# Tuning an antibody against a mycobacterial sulfur carrier

How does one protein grip a surface where greasy side chains lie among charges of both signs? A binder has to cover the hydrocarbon while leaving each charge access to water or a polar partner. That is the problem posed by this site on the molybdopterin synthase sulfur carrier subunit from Mycobacteriaceae. All structures here, and the effect of every swap, are computed rather than measured.

Target sequence: MTQVSDESAGIQVTVRYFAAARAAAGAGSEKVTLRSGATVAELIDGLSVRDVRLATVLSRCSYLRDGIVVRDDAVALSAGDTIDVLPPFAGG

Starting antibody Fv: VH: EVQLQQSGAELVRPGALVKLSCKASGFTLSDVMMHWVKQRPEQGLELIGWILSEVNILIYDPKFQDKASITADTSSNTAYLQLSSLTSEDTAVYYCARLSKLGLQYWGQGTTLTVSS VL: DIKMTQSPSSMSASLGESVTITCKASRDIGDLVSWYQQKPWKSPKTLIYYADKLEDGVPSRFSGSGSGQDYSLTISSLESDDTATYYCLQDQSMLLTFGSGTKLELK

Predicted complex (target, then binder):
Amino acid sequence: MTQVSDESAGIQVTVRYFAAARAAAGAGSEKVTLRSGATVAELIDGLSVRDVRLATVLSRCSYLRDGIVVRDDAVALSAGDTIDVLPPFAGG
Amino acid sequence: EVQLQQSGAELVRPGALVKLSCKASGFTLSDVMMHWVKQRPEQGLELIGWILSEVNILIYDPKFQDKASITADTSSNTAYLQLSSLTSEDTAVYYCARLSKLGLQYWGQGTTLTVSS
Amino acid sequence: DIKMTQSPSSMSASLGESVTITCKASRDIGDLVSWYQQKPWKSPKTLIYYADKLEDGVPSRFSGSGSGQDYSLTISSLESDDTATYYCLQDQSMLLTFGSGTKLELK
């Protein structure tokens, strides 16, 4: 069952992919439309179902919302948010 | 409000080591990507590297990898840039800056380092 | 590594004129470009983000445009306060890269 939605009723966020996440996603960034009230967890889940390779990388990533580390992925997104996807790195 | 306060100007001799600081207020420094940027006199801006200490990520531009050491102290909410084996090429203004969705939105006032024999 | 080729390196223009500064990325950067103004002895200030979004408090005579690899900053109706050096920045990669800068002087 396809859910009918008005694009003006959802929210749009920008996802930026770094390093291995960029390679797995096939792009450096993308805009994602979500239901109003969607959480970071829902965004990550939605991205993960596209591709097993991407899902594997995303499971090991850290996330920032508007440049601040996401500690609780149940936090709701707002229109215009940017989510940074940072895979783990050696060093640090 | 968000502020980045950098340490004062330094005059040092070649071969020395210096540690510059960037104290953050209005946010938790360990939660953000904190960048260090170099600008030599009458020259452009160069990324040195950045740290996101909450998740133990530390990235250097390769040309600074043997020159610079970036650290952060969560108890003092302060980032540090250590520069070693100083030469005249290290004479520059050094900025700390916080990356947000708006690019490098928040900048410190800069610290002038002069390496003089 | 994403190289940002900025031009021109310097320019002169008169009050009230319009000028355009360009940056070309070595590959498609998906509008992840910001533009900065830097006055002597001051830290850079963000003017434009996401290629064409104006930072709060920045006069509307500043505008950004472009897509893919090619981006521009336009300053219309130049004022004396616009004398500065301007930089583009890409933030698509984990190593941010600046353009080389454009020094703008008013005649």

Antibody residues are marked HC (heavy chain) or LC (light chain), and unmarked residues belong to the target. Numbering is sequential along each chain. Each variant is built on the running best and compared with it.

## HC Trp50Phe and HC Arg98Val

With HC Trp50Phe in CDR-H2 and HC Arg98Val in CDR-H3, predicted affinity falls. The tryptophan grazes Leu86 and the arginine grazes Asp66 and Ile68, while neither replacement keeps a steady contact. Such light contacts explain little, and either swap could be responsible.

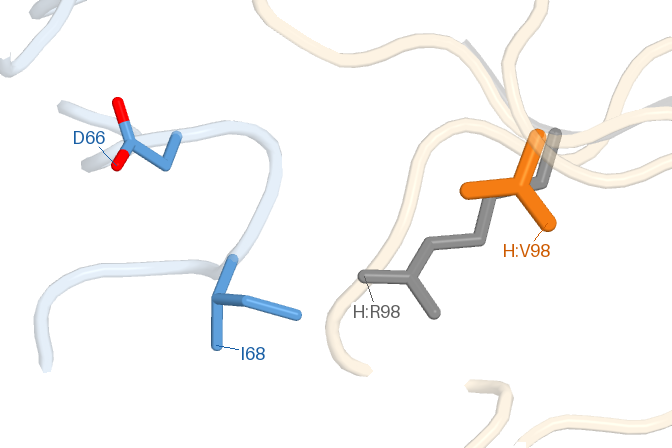
HC Arg98Val beside Asp66 and Ile68, with the old side chain gray, the new one orange and target residues blue. Throughout, dashed lines are the polar contacts of just the one model drawn; some don't hold up in repeat predictions, and the text doesn't count them.

## HC Met33Ser

HC Met33Ser, in CDR-H1, ranks lower. Methionine rests against Leu64, whereas the short, polar serine only brushes Leu64 and Gly67. Lost packing, or a hydroxyl in greasy surroundings, may be the cost.

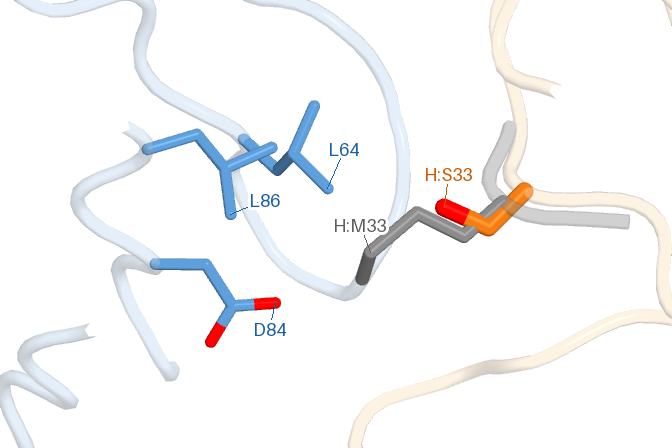
HC Met33Ser with Leu64, Asp84 and Leu86.

## HC Leu52Ala and LC Tyr50Ser

Pairing HC Leu52Ala with LC Tyr50Ser is predicted to be harmful. The CDR-H2 leucine covers Leu64 and Val69, and the CDR-L2 tyrosine hydrogen-bonds to Thr82. Both smaller replacements lose hold of the target, so their effects cannot be separated.

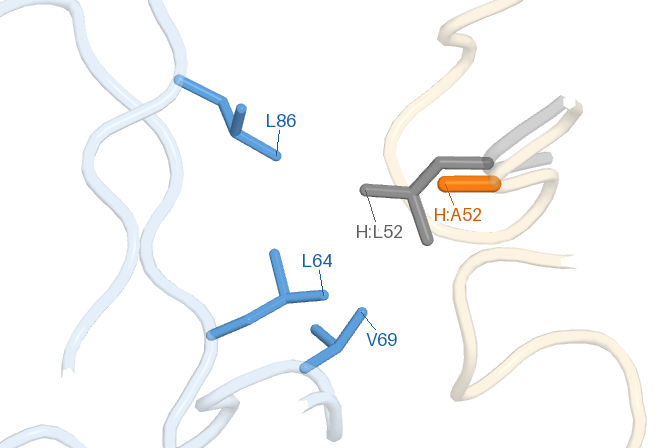
HC Leu52Ala with Leu64, Val69 and Leu86.

## HC Leu99Tyr

HC Leu99Tyr, in CDR-H3, leaves predicted affinity about level. Leucine skims Arg16 and Gly67, while tyrosine lies against Arg16 and hydrogen-bonds to it. The added contacts bring no evident gain, and the starting design remains the running best.

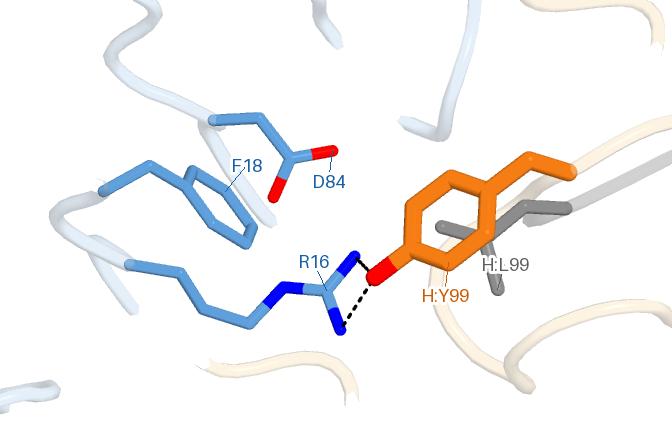
HC Leu99Tyr with Arg16, Phe18 and Asp84.

## HC Val32Leu and HC Glu54Ala

The variant carrying HC Val32Leu and HC Glu54Ala ranks lower. In CDR-H1, leucine meets Ile68 more loosely than valine does. In CDR-H2, alanine gives up glutamate's packing with Val69 and its salt bridge to Arg71. Either loosening could matter, and new contacts nearby, including HC Phe27 against Ile68, apparently do not compensate.

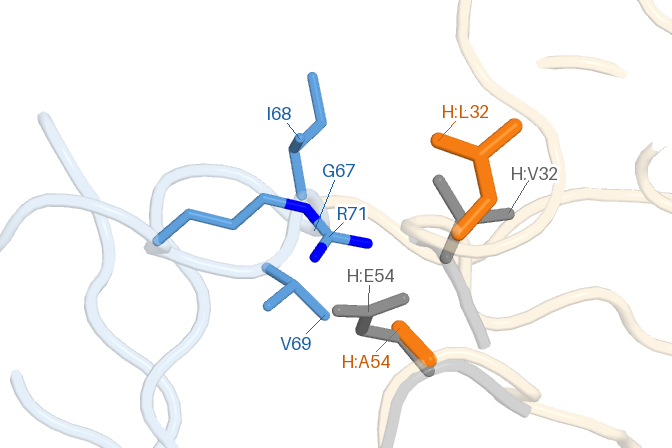
HC Glu54Ala and HC Val32Leu with Gly67, Ile68, Val69 and Arg71.

## LC Leu32Phe and LC Ser93Asp

With LC Leu32Phe and LC Ser93Asp, predicted affinity rises sharply. The CDR-L1 leucine packs only with Arg16, but phenylalanine spans Thr14, Arg16, Ser29 and Thr82. A flat ring plausibly suits these strand residues, covering the threonine methyl groups and the long arginine side chain.

In CDR-L3, serine only approaches Phe18 and Arg22, while aspartate forms a salt bridge with Arg22. LC Tyr50 also settles against Lys31. The two swaps arrive together, so neither can take sole credit, and both enter the running best.

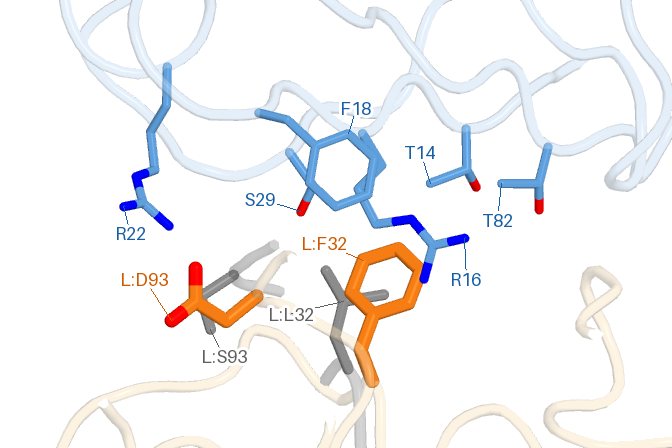
LC Leu32Phe and LC Ser93Asp with Thr14, Arg16, Phe18, Arg22, Ser29 and Thr82.

## HC Leu99His and LC Tyr50Gly

HC Leu99His plus LC Tyr50Gly is predicted to be harmless, though no improvement. Histidine stays as marginal as leucine, and glycine abandons the tyrosine's contact with Lys31. That ring seems dispensable here, which hints that HC Leu52Ala drove the earlier loss, although the background has since changed.

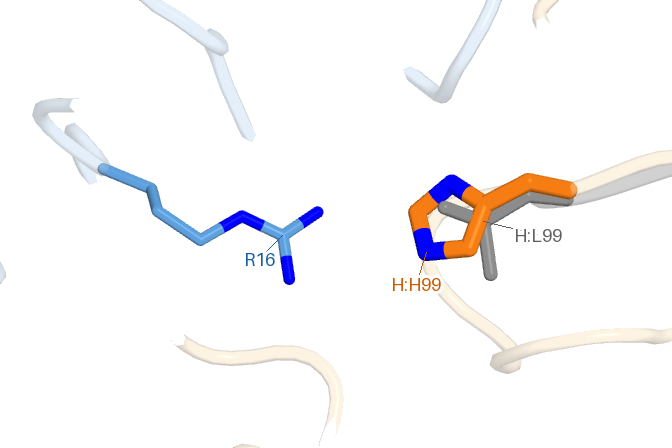
HC Leu99His with Arg16.

## HC Asn56Lys

HC Asn56Lys, in CDR-H2, ranks about the same. Asparagine just reaches Phe89 and Gly91, and lysine finds no steady partner. The salt bridge from LC Asp93 to Arg22 also disappears, without an apparent penalty.

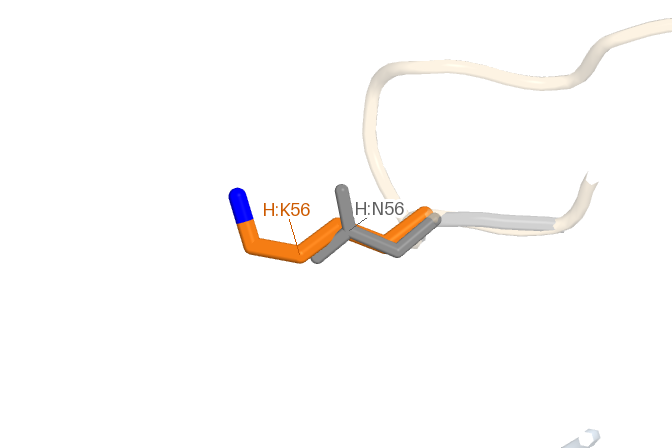
HC Asn56Lys, with no target residue near enough to draw.

## HC Ile57Phe and LC Met94Tyr

Combining HC Ile57Phe with LC Met94Tyr makes little predicted difference. In CDR-H2, phenylalanine keeps isoleucine's contacts with Leu86 and Phe89 and adds Pro87 and Pro88. In CDR-L3, tyrosine retains Phe18, trades Phe89 for Ala19 and Leu86, and hydrogen-bonds to the Pro87 backbone. LC Asp93 again loses its salt bridge. The rings fit, but the variant is not carried forward.

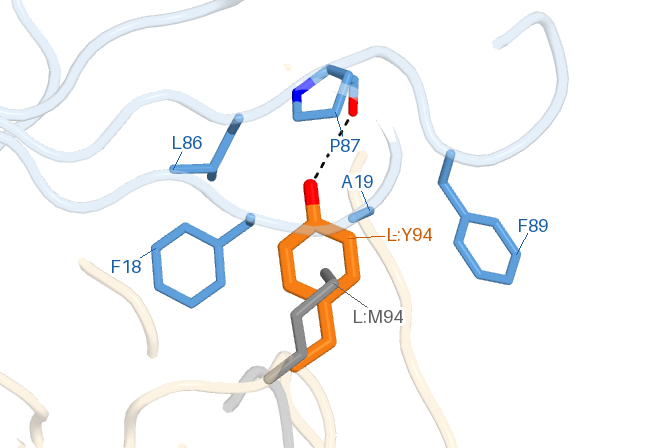
LC Met94Tyr with Phe18, Ala19, Leu86, Pro87 and Phe89.

## LC Met94Glu

LC Met94Glu is predicted to be helpful. Glutamate preserves methionine's contacts with Phe18 and Phe89, packs beside Ala19, hydrogen-bonds to the Ala19 backbone and forms a salt bridge with Arg22. Its hydrocarbon stem probably serves the aromatic neighbours while its carboxylate meets the positive charge, a pairing that neither methionine nor tyrosine offers. This single swap joins the running best.

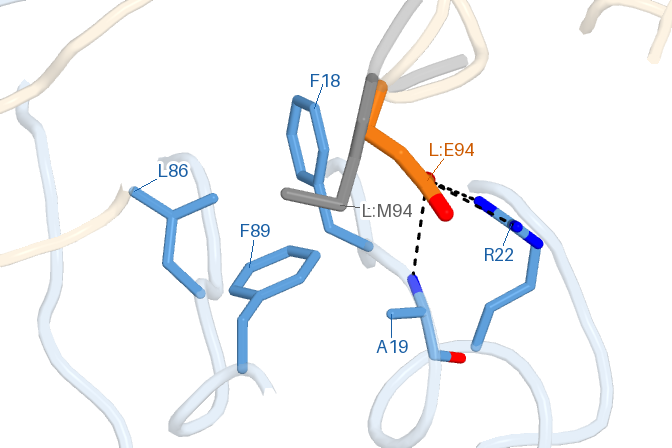
LC Met94Glu with Phe18, Ala19, Arg22, Leu86 and Phe89.

## HC Leu99Ile

After HC Leu99Ile, predicted affinity holds steady. Isoleucine loses even leucine's faint contacts with Arg16 and Gly67, suggesting that they contribute little.

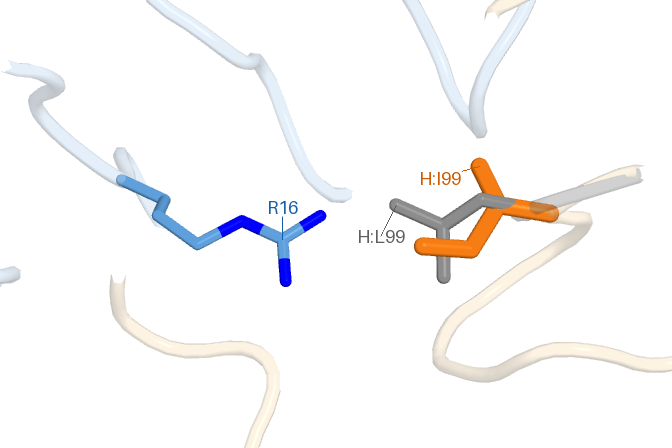
HC Leu99Ile with Arg16.

## HC Lys101Arg

HC Lys101Arg, in CDR-H3, ranks level with the running best. Both side chains lie against Asp66 and form a salt bridge with it, but arginine drops lysine's hydrogen bond to the Gly80 backbone. Either positive group appears adequate.

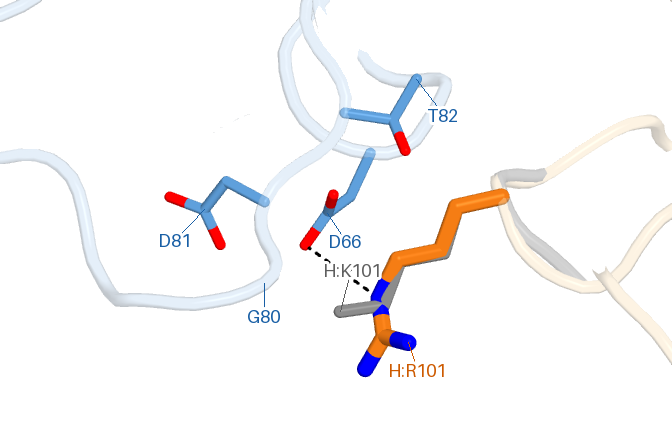
HC Lys101Arg with Asp66, Gly80, Asp81 and Thr82.

## HC Leu99Met

HC Leu99Met is predicted to be neutral. Methionine skims Gly67 but no longer Arg16, and LC Phe32 slips off Thr82. Aromatic, branched and flexible side chains thus all fare alike at this position.

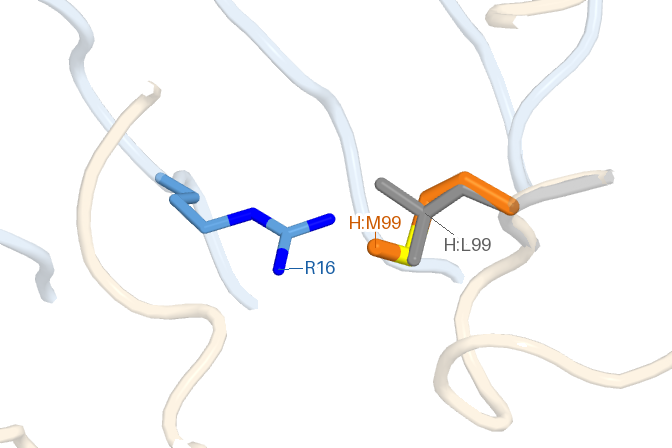
HC Leu99Met with Arg16.

## HC Met33Ala and HC Ser100Thr

Together, HC Met33Ala and HC Ser100Thr leave the ranking essentially unchanged. Alanine loses the contact with Leu64, and the CDR-H3 threonine brushes Asp66 and Gly67 just as serine does. Lost packing alone therefore seems a poor explanation for the earlier HC Met33Ser result. Serine's polarity may matter, or the revised light chain or accompanying threonine may cushion the loss.

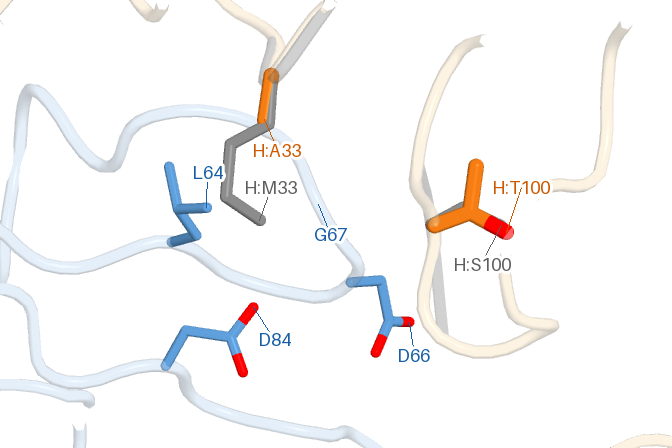
HC Met33Ala and HC Ser100Thr with Leu64, Asp66, Gly67 and Asp84.

## HC Glu54Trp

With HC Glu54Trp, predicted affinity neither rises nor falls appreciably. Tryptophan keeps the contact with Val69 and lies against Arg71 in place of glutamate's salt bridge. A negative charge seems optional here, perhaps provided the side chain is long enough to cover these residues.

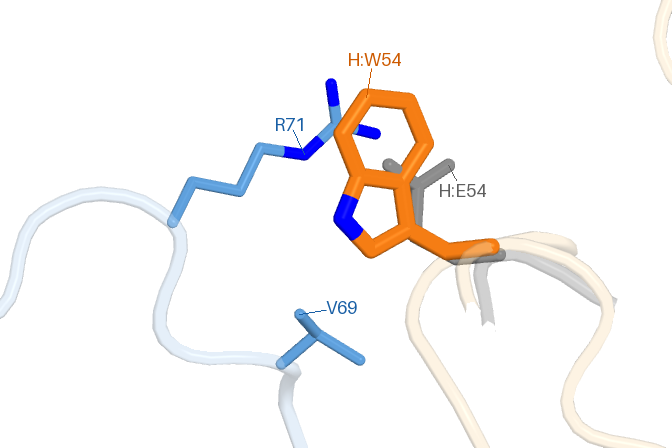
HC Glu54Trp with Val69 and Arg71.

## HC Ile57Leu and LC Phe32Ser

HC Ile57Leu with LC Phe32Ser lowers predicted affinity. Leucine keeps isoleucine's contacts with Leu86 and Phe89, but serine loses everything the ring touches. LC Asp91 also loses its backbone hydrogen bond to Arg16, and LC Glu94 lets go of Ala19. Removing the ring is the likelier cause, though the swap is not tested alone.

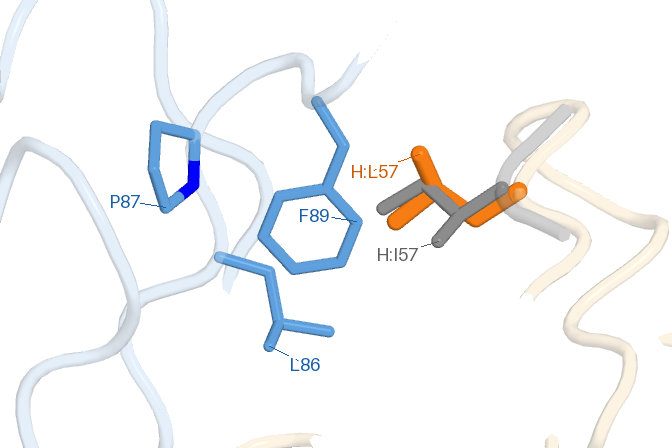
HC Ile57Leu with Leu86, Pro87 and Phe89.

## HC Trp50Arg and LC Gly30Asn

The pair HC Trp50Arg and LC Gly30Asn ranks far lower. Tryptophan grazes Leu86 and arginine grazes Phe18, while in CDR-L1 asparagine adds only a faint contact with Gly28 to glycine's with Ser29. The larger changes lie elsewhere: HC Met33 leaves Leu64, and HC Ile57 and HC Ile59 leave Phe89. Both variants that replace HC Trp50 rank lower, so it may brace these hydrophobic neighbours, but each includes a second swap.

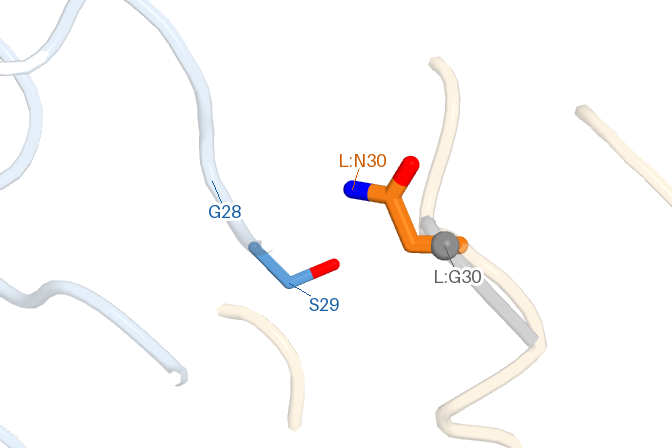
LC Gly30Asn with Gly28 and Ser29.

## The resulting antibody

The best design overall carries LC Leu32Phe, LC Ser93Asp and LC Met94Glu, with the heavy chain unchanged. It ranks far above the start, and its interface is predicted with confidence.

Final sequence: VH: EVQLQQSGAELVRPGALVKLSCKASGFTLSDVMMHWVKQRPEQGLELIGWILSEVNILIYDPKFQDKASITADTSSNTAYLQLSSLTSEDTAVYYCARLSKLGLQYWGQGTTLTVSS VL: DIKMTQSPSSMSASLGESVTITCKASRDIGDFVSWYQQKPWKSPKTLIYYADKLEDGVPSRFSGSGSGQDYSLTISSLESDDTATYYCLQDQDELLTFGSGTKLELK

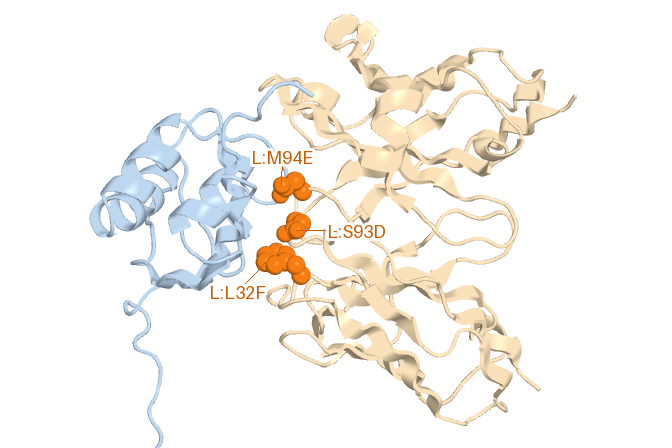
The final complex, with the target pale blue, the antibody pale orange and the changed side chains as orange spheres.

## What this target wants

On the light chain, the predictions favor an aromatic ring at LC 32, spread over Thr14, Arg16, Ser29 and Thr82, and acidic side chains facing the target's arginines. Glutamate at LC 94 has the most direct support, combining packing against Phe18 and Phe89 with a salt bridge to Arg22. LC Asp93 also pairs with Arg22, less consistently, and LC Asp91, never varied, pairs with Arg16.

On the heavy chain, the favored design keeps hydrophobic side chains at HC 52 for Leu64 and Val69, and at HC 57 and HC 59 for the patch around Leu86 and Phe89. It places lysine or arginine at HC 101 opposite Asp66, and HC Asp31 and a long side chain at HC 54 beside Val69 and Arg71.

The predictions argue against serine at HC 33 and, on the evidence of paired swaps, against replacing HC Trp50 or cutting back HC Leu52, HC Glu54 or LC Phe32 to small residues. Extra contacts alone, such as those of tyrosine at HC 99, do not guarantee a predicted gain.